The binder covered a largely hydrophobic face formed by the helices of ESAT-6, a Type VII secretion system protein, with charged side chains along its edges.

Target sequence: MNTAVERLRNLVADVTTFEEEWEDKLRTALPSYDPNRADFPVDPDEEEDYYTLCADRAAEARDQLHRVTIGIEAVARELTDTVAEADQPG

Starting binder, a three-helix minibinder of 92 residues: ERRYERRERYFEKLWEEIERKARELLKEIRYDDNPKEPLKEIGDLLEEVKENLVREFERYKDTPEGRRAIELIEEVFEALFEIIEELFEIFR

In silico complex, binder last:
């Protein structure tokens, strides 16, 4: 139990670090992460708008990951607290 | 915008249900009832959350960053499922 809880907490910290890296890298370094989609624009001005849209969607995905991670910590805390209460010494 | 808001509300509903099942689990453990049923339901809901979260990142999986995101998601849920498995063994 404690080992798995510690591993989960370390992974959540890694996710938090990744969330910062994800947003930075997508804004500055992922120009072609889906250039072959059927809806990829051919107009240079539309291409710039397309990358901006992709960056916004990546930020939305990061936000969902963050919300899920918070929920995971809450559930893990409740499960761990449940076992500790049942096992409490007199 | 509305698509984003619908997904946010969807995940909030899943987490509310998971928290309710976690409190139910506490009561079933305390009264030595059937803790395995709410624990299984929590696992099923978490699997649904994982699958939907991975889907959000699938469009980026041809990038190193997208692959890293999916790997992290899978590792986080794997650790969480290990906690659930340990609880199943406690209540055997």
């Amino acid at each position: 139990m404690n080992t798995a809880v510690e591993r989960l907490r370390n992974l959540v910290a890694d996710v938090t670090t990744f969330e910062e890296e994800w947003e930075d890298k997508l804004r500055t370094a992922l120009p072609s992460y889906d250039p072959n989609r059927a809806d990829f624009p051919v107009d240079p001005d539309e291409e710039e708008d397309y990358y901006t849209l992709c960056a916004d969607r990546a930020a939305e995905a990061r936000d969902q990951l963050h919300r899920v991670t918070i929920g995971i910590e809450a559930v893990a805390r409740e499960l761990t607290d449940t076992v500790a209460e049942a096992d409490q010494p007199g | 915008e509305r698509r984003y808001e619908r997904r946010e509300r969807y995940f909030e509903k899943l987490w509310e249900e998971i928290e309710r099942k976690a409190r139910e689990l506490l009561k079933e453990i305390r009264y030595d009832d059937n803790p395995k049923e709410p624990l299984k339901e929590i696992g099923d809901l978490l699997e649904e959350v994982k699958e939907n979260l991975v889907r959000e990142f699938e469009r980026y999986k041809d990038t190193p960053e997208g692959r890293r995101a999916i790997e992290l998601i899978e590792e986080v849920f794997e650790a969480l499922f290990e906690i659930i498995e340990e609880l199943f063994e406690i209540f055997r």

All structures and gains or losses in binding were computed, and none was checked by experiment. Each step edited the best binder so far, called the template, and was compared with it.

The first step was R7I, in helix 1, where the arginine only grazed target Q64. It was predicted to weaken binding. The variant had no reliable pose, and so faint an original contact did not explain the loss.

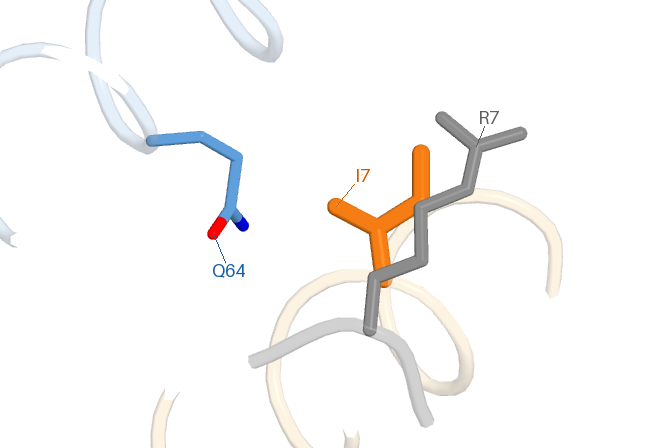
R7I near target Q64, overlaid on the template's pose, with the old side chain gray, the new one orange and target residues blue. In every panel, a dashed line is a polar contact in that particular model; some don't hold up in repeat predictions, and the text doesn't count them.

Y60I replaced a loop tyrosine that lay against target W22 and A58 and hydrogen-bonded to the A58 backbone. Binding was predicted to diminish. No dependable pose emerged; a branched isoleucine may have been a poor substitute for the flat ring.

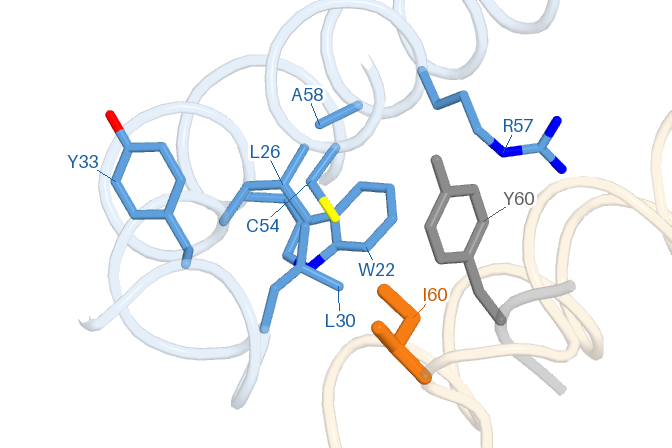
Y60I among target W22, L26, R57 and A58.

E8N removed a helix 1 glutamate that formed a salt bridge with target R67. The edit was predicted to strengthen binding and entered the template. Asparagine only brushed target Q64 and R67, leaving the gain unexplained, though an exposed salt bridge often contributes little because water competes for both charges.

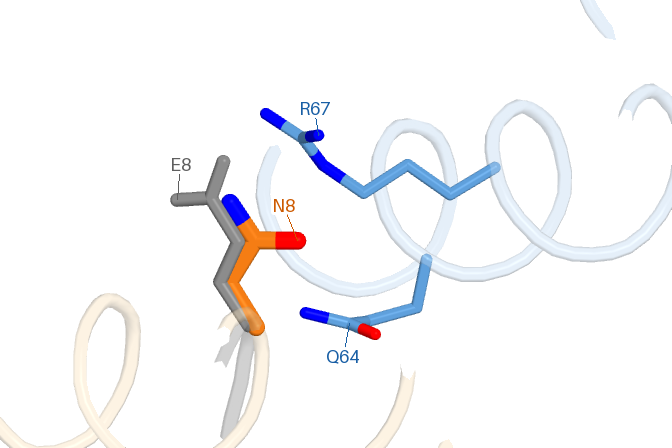
E8N beside target Q64 and R67.

L26A shortened a helix 1 leucine resting on target T82. Predicted binding was essentially unchanged, and the template kept leucine. Alanine hardly reached T82, while binder E78 and A79 picked up target R7. The leucine contact was probably minor, or its loss was offset.

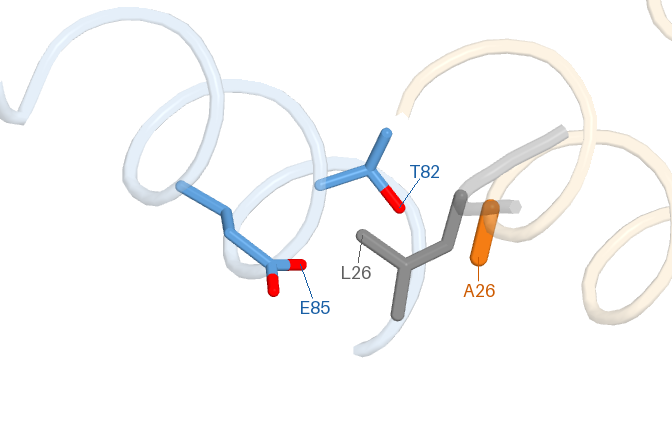
L26A near target T82 and E85.

W15F and R23F came together in helix 1, where the tryptophan covered target V68, G71, I72 and V75 and the arginine skimmed target E78. The pair was predicted to boost binding greatly and was carried forward. Each phenylalanine kept its predecessor's contacts, and binder L80 gained target A76. The smaller ring at 15 may have seated better over the glycine, but neither edit was tested alone.

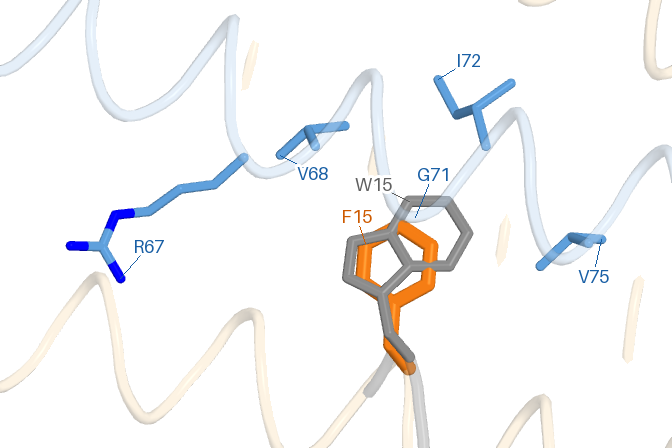
W15F against target V68, G71, I72 and V75.

L25Q, L53F and V76I changed one residue per helix. L25 had touched target T82; L53, target Q64, L65 and V68; and V76, target L8, L11 and I72. Together they were predicted to weaken binding severely. The complex could not be modelled with confidence. Added bulk at 53 or 76 may have crowded the interface, although the polar glutamine could also have been responsible.

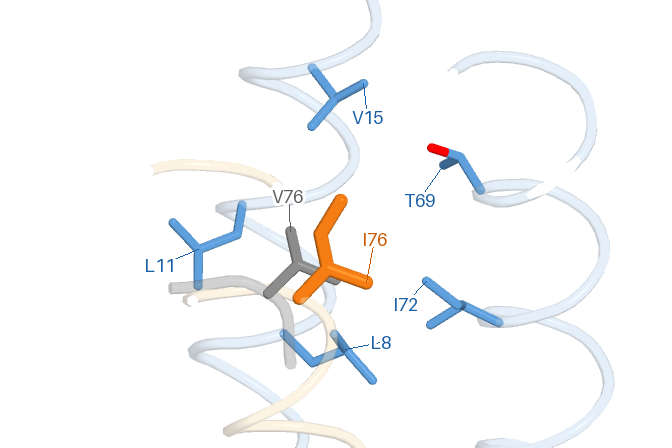
V76I overlaid on the template's pose, near target L8, L11 and I72.

L72Y and V76M altered helix 3, where the leucine met target V15 and F18 and the valine met target L8, L11 and I72. Binding was predicted to diminish sharply. Tyrosine retained only F18, and methionine traded L8 and L11 for V15. This stretch may have had little room for larger side chains.

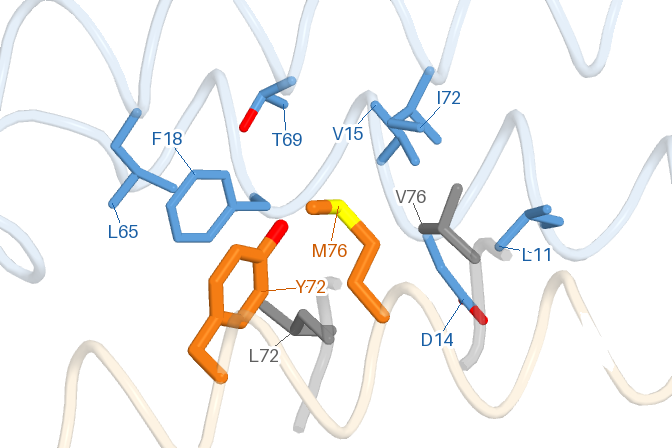
L72Y and V76M facing target L11, V15, F18 and I72.

F77N, L87E and F91Y lay along helix 3 and its tail. F77 had contacted target I72, L87 had contacted target M1, L79 and V83, and F91 had no consistent partner. The set was predicted to weaken binding. Neither N77 nor Y91 held a contact, and E87 exchanged the leucine's packing for a hydrogen bond to target N2. Lost hydrophobic burial was the likely cost.

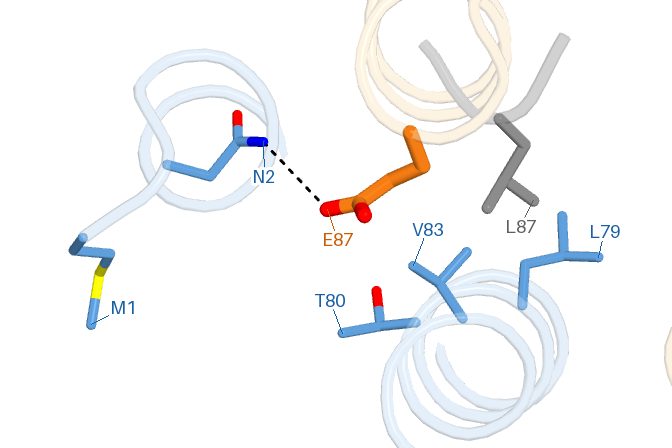
L87E near target M1, N2, L79 and V83.

R3D and A22M changed a helix 1 arginine near the like-charged target R57 and an alanine against target E78. Predicted binding stayed about level, and neither was kept. Aspartate found no partner, and methionine added target L79, but binder I18 and V76 lost target V75 and I72, respectively. The gains and losses may have cancelled.

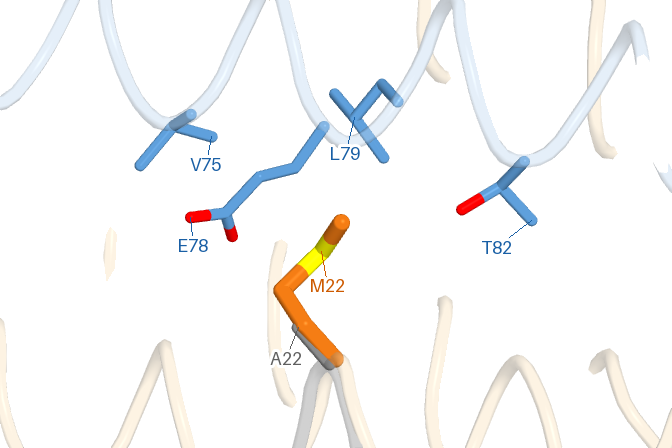
A22M beside target E78 and L79.

I18V and F57L trimmed a helix 1 isoleucine on target V75 and a helix 2 phenylalanine among target W22, A61 and L65. They were predicted to diminish binding substantially. The resulting pose was uncertain, but either smaller side chain could have left a hydrophobic site underfilled.

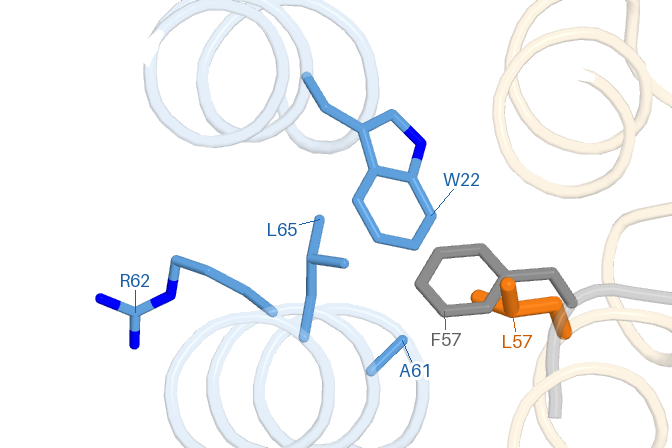
F57L among target W22, A61 and L65.

N8D, F57W and E65I followed. In this template N8 hydrogen-bonded to target Q64 and touched target R67, F57 occupied the site just described, and E65, in helix 3, lay along target W22 and K25. The combination was predicted to weaken binding markedly. D8 formed a salt bridge with R67, W57 left W22 for target F18 and L26, and I65 touched target W22 and L26. Binder Y60 also lost W22, suggesting that packing around this tryptophan had been disturbed, though no single edit could be blamed.

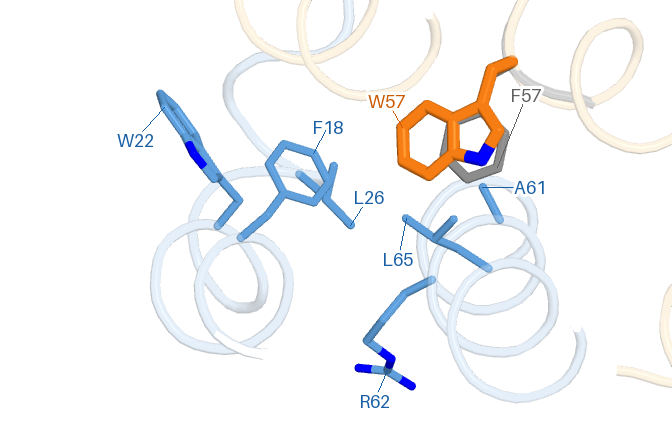
F57W among target F18, W22, L26, A61 and L65.

Y60L and F77M replaced the aromatic rings on target W22 and A58 and on target I72, respectively. Binding was predicted to weaken. Both new residues kept those partners, but the hydrogen bond to A58 disappeared and binder L87 lost target L79. Aliphatic chains perhaps covered these sites less well than rings.

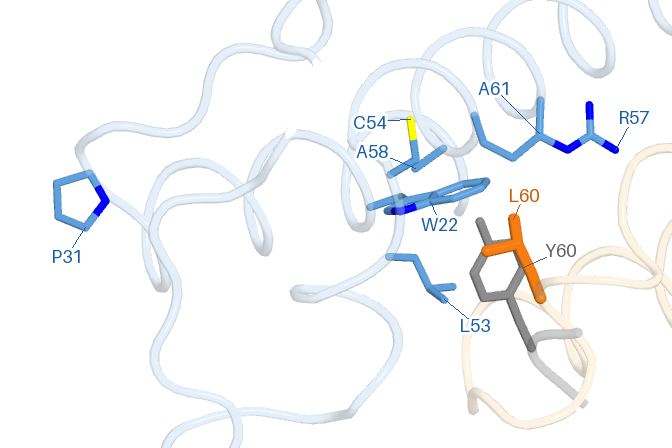
Y60L near target W22, R57 and A58.

L87E was then tried alone, removing the leucine from target M1, L79 and V83. It was predicted to diminish binding. Glutamate made only glancing contact with target T80 and V83, and neighboring binder E86 lost its hold on M1. A charge evidently suited this hydrophobic patch poorly.

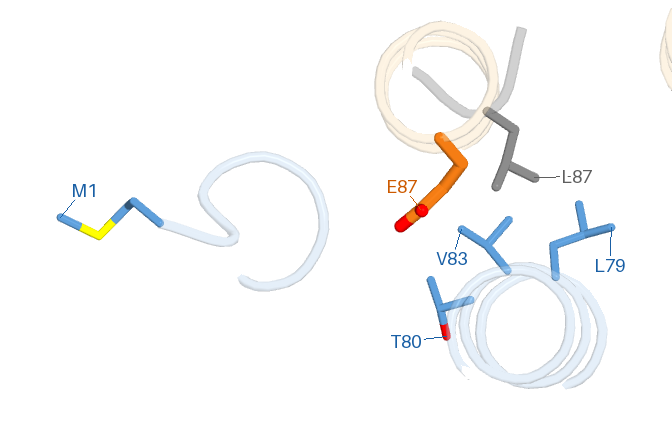
L87E near target M1, L79, T80 and V83.

Y4F, F23M and R59K changed a helix 1 tyrosine that touched target E60 and hydrogen-bonded to target D63, the phenylalanine skimming target E78, and a loop arginine near target R57. The three were predicted to weaken binding. F4 rested on E60 and D63 without the hydrogen bond, M23 had no lasting contact, and K59 grazed target Y33. The missing hydroxyl was one plausible cause, but it was not isolated.

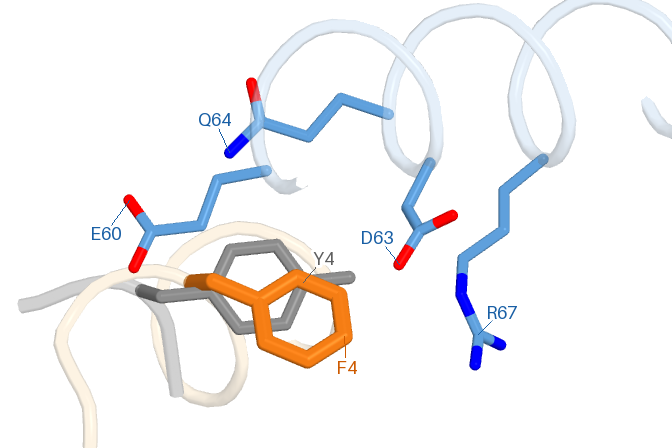
Y4F beside target E60, D63, Q64 and R67.

Y60F removed just the hydroxyl from the tyrosine on target W22 and A58. Predicted binding hardly moved, so the template stood. Phenylalanine lost the backbone hydrogen bond but kept both partners and added target L26 and R57. Given the isoleucine and leucine results, the ring seemed to matter more than the hydroxyl.

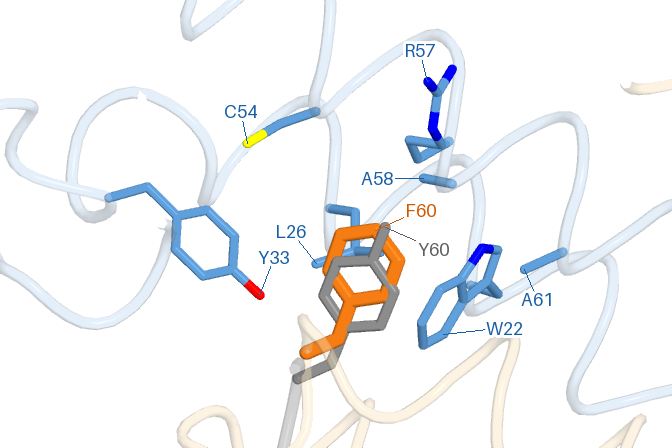
Y60F among target W22, L26, R57 and A58.

L46F, Y60F and E65M combined edits to a helix 2 leucine that scarcely reached target V75, the same loop tyrosine, and the glutamate along target W22 and K25. They were predicted to strengthen binding and became the template. F46 packed against target I72 and V75, F60 additionally reached target L30, and M65 spanned target F18, W22, K25 and L26. Since Y60F alone had been neutral, the gain probably required the broader hydrophobic coverage at 46, 65 or both.

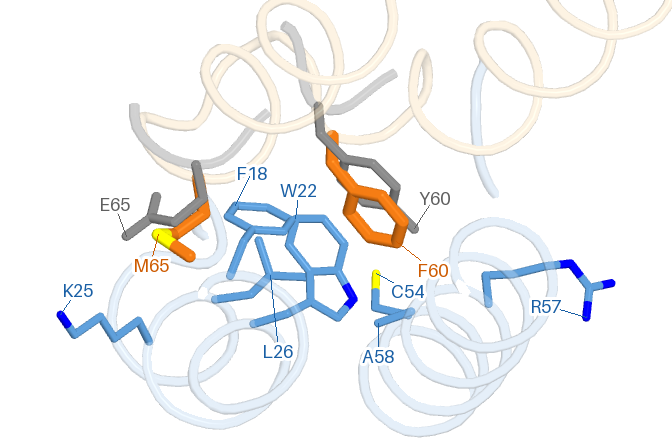
Y60F and E65M around target F18, W22, K25, L26 and A58.

That design was the best overall. It carried E8N, W15F, R23F, L46F, Y60F and E65M, had a confidently modelled interface, and was predicted to bind far more strongly than the starting binder.

Final sequence: ERRYERRNRYFEKLFEEIERKAFELLKEIRYDDNPKEPLKEIGDLFEEVKENLVREFERFKDTPMGRRAIELIEEVFEALFEIIEELFEIFR

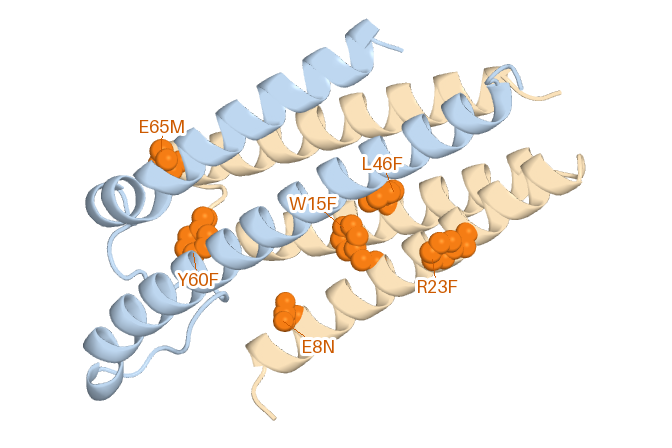
The final complex, with the target pale blue, the binder pale orange and side chains that differ from the start as orange spheres.

For this target, the predictions favored closely fitted hydrophobic side chains in three regions. Around target W22, they favored phenylalanine at binder 57, an aromatic ring at 60 and methionine at 65. Along target L65 to V75, they favored phenylalanines at 15, 46 and 77, with I18 and L53 retained. From target F18 toward M1, they favored keeping binder L72, V76 and L87. At the edge, neutral asparagine at binder 8 was preferred to a salt-bridging glutamate, and Y4 and F23 appeared worth keeping.

The predictions argued most directly against a negative charge at binder 87 and isoleucine at 7 or 60. They also discouraged enlarging 53, 72 or 76, resizing 57 and replacing the ring at 77, although these warnings, like the preferences at 4, 15, 18, 23, 46 and 65, rested on edits made in combination.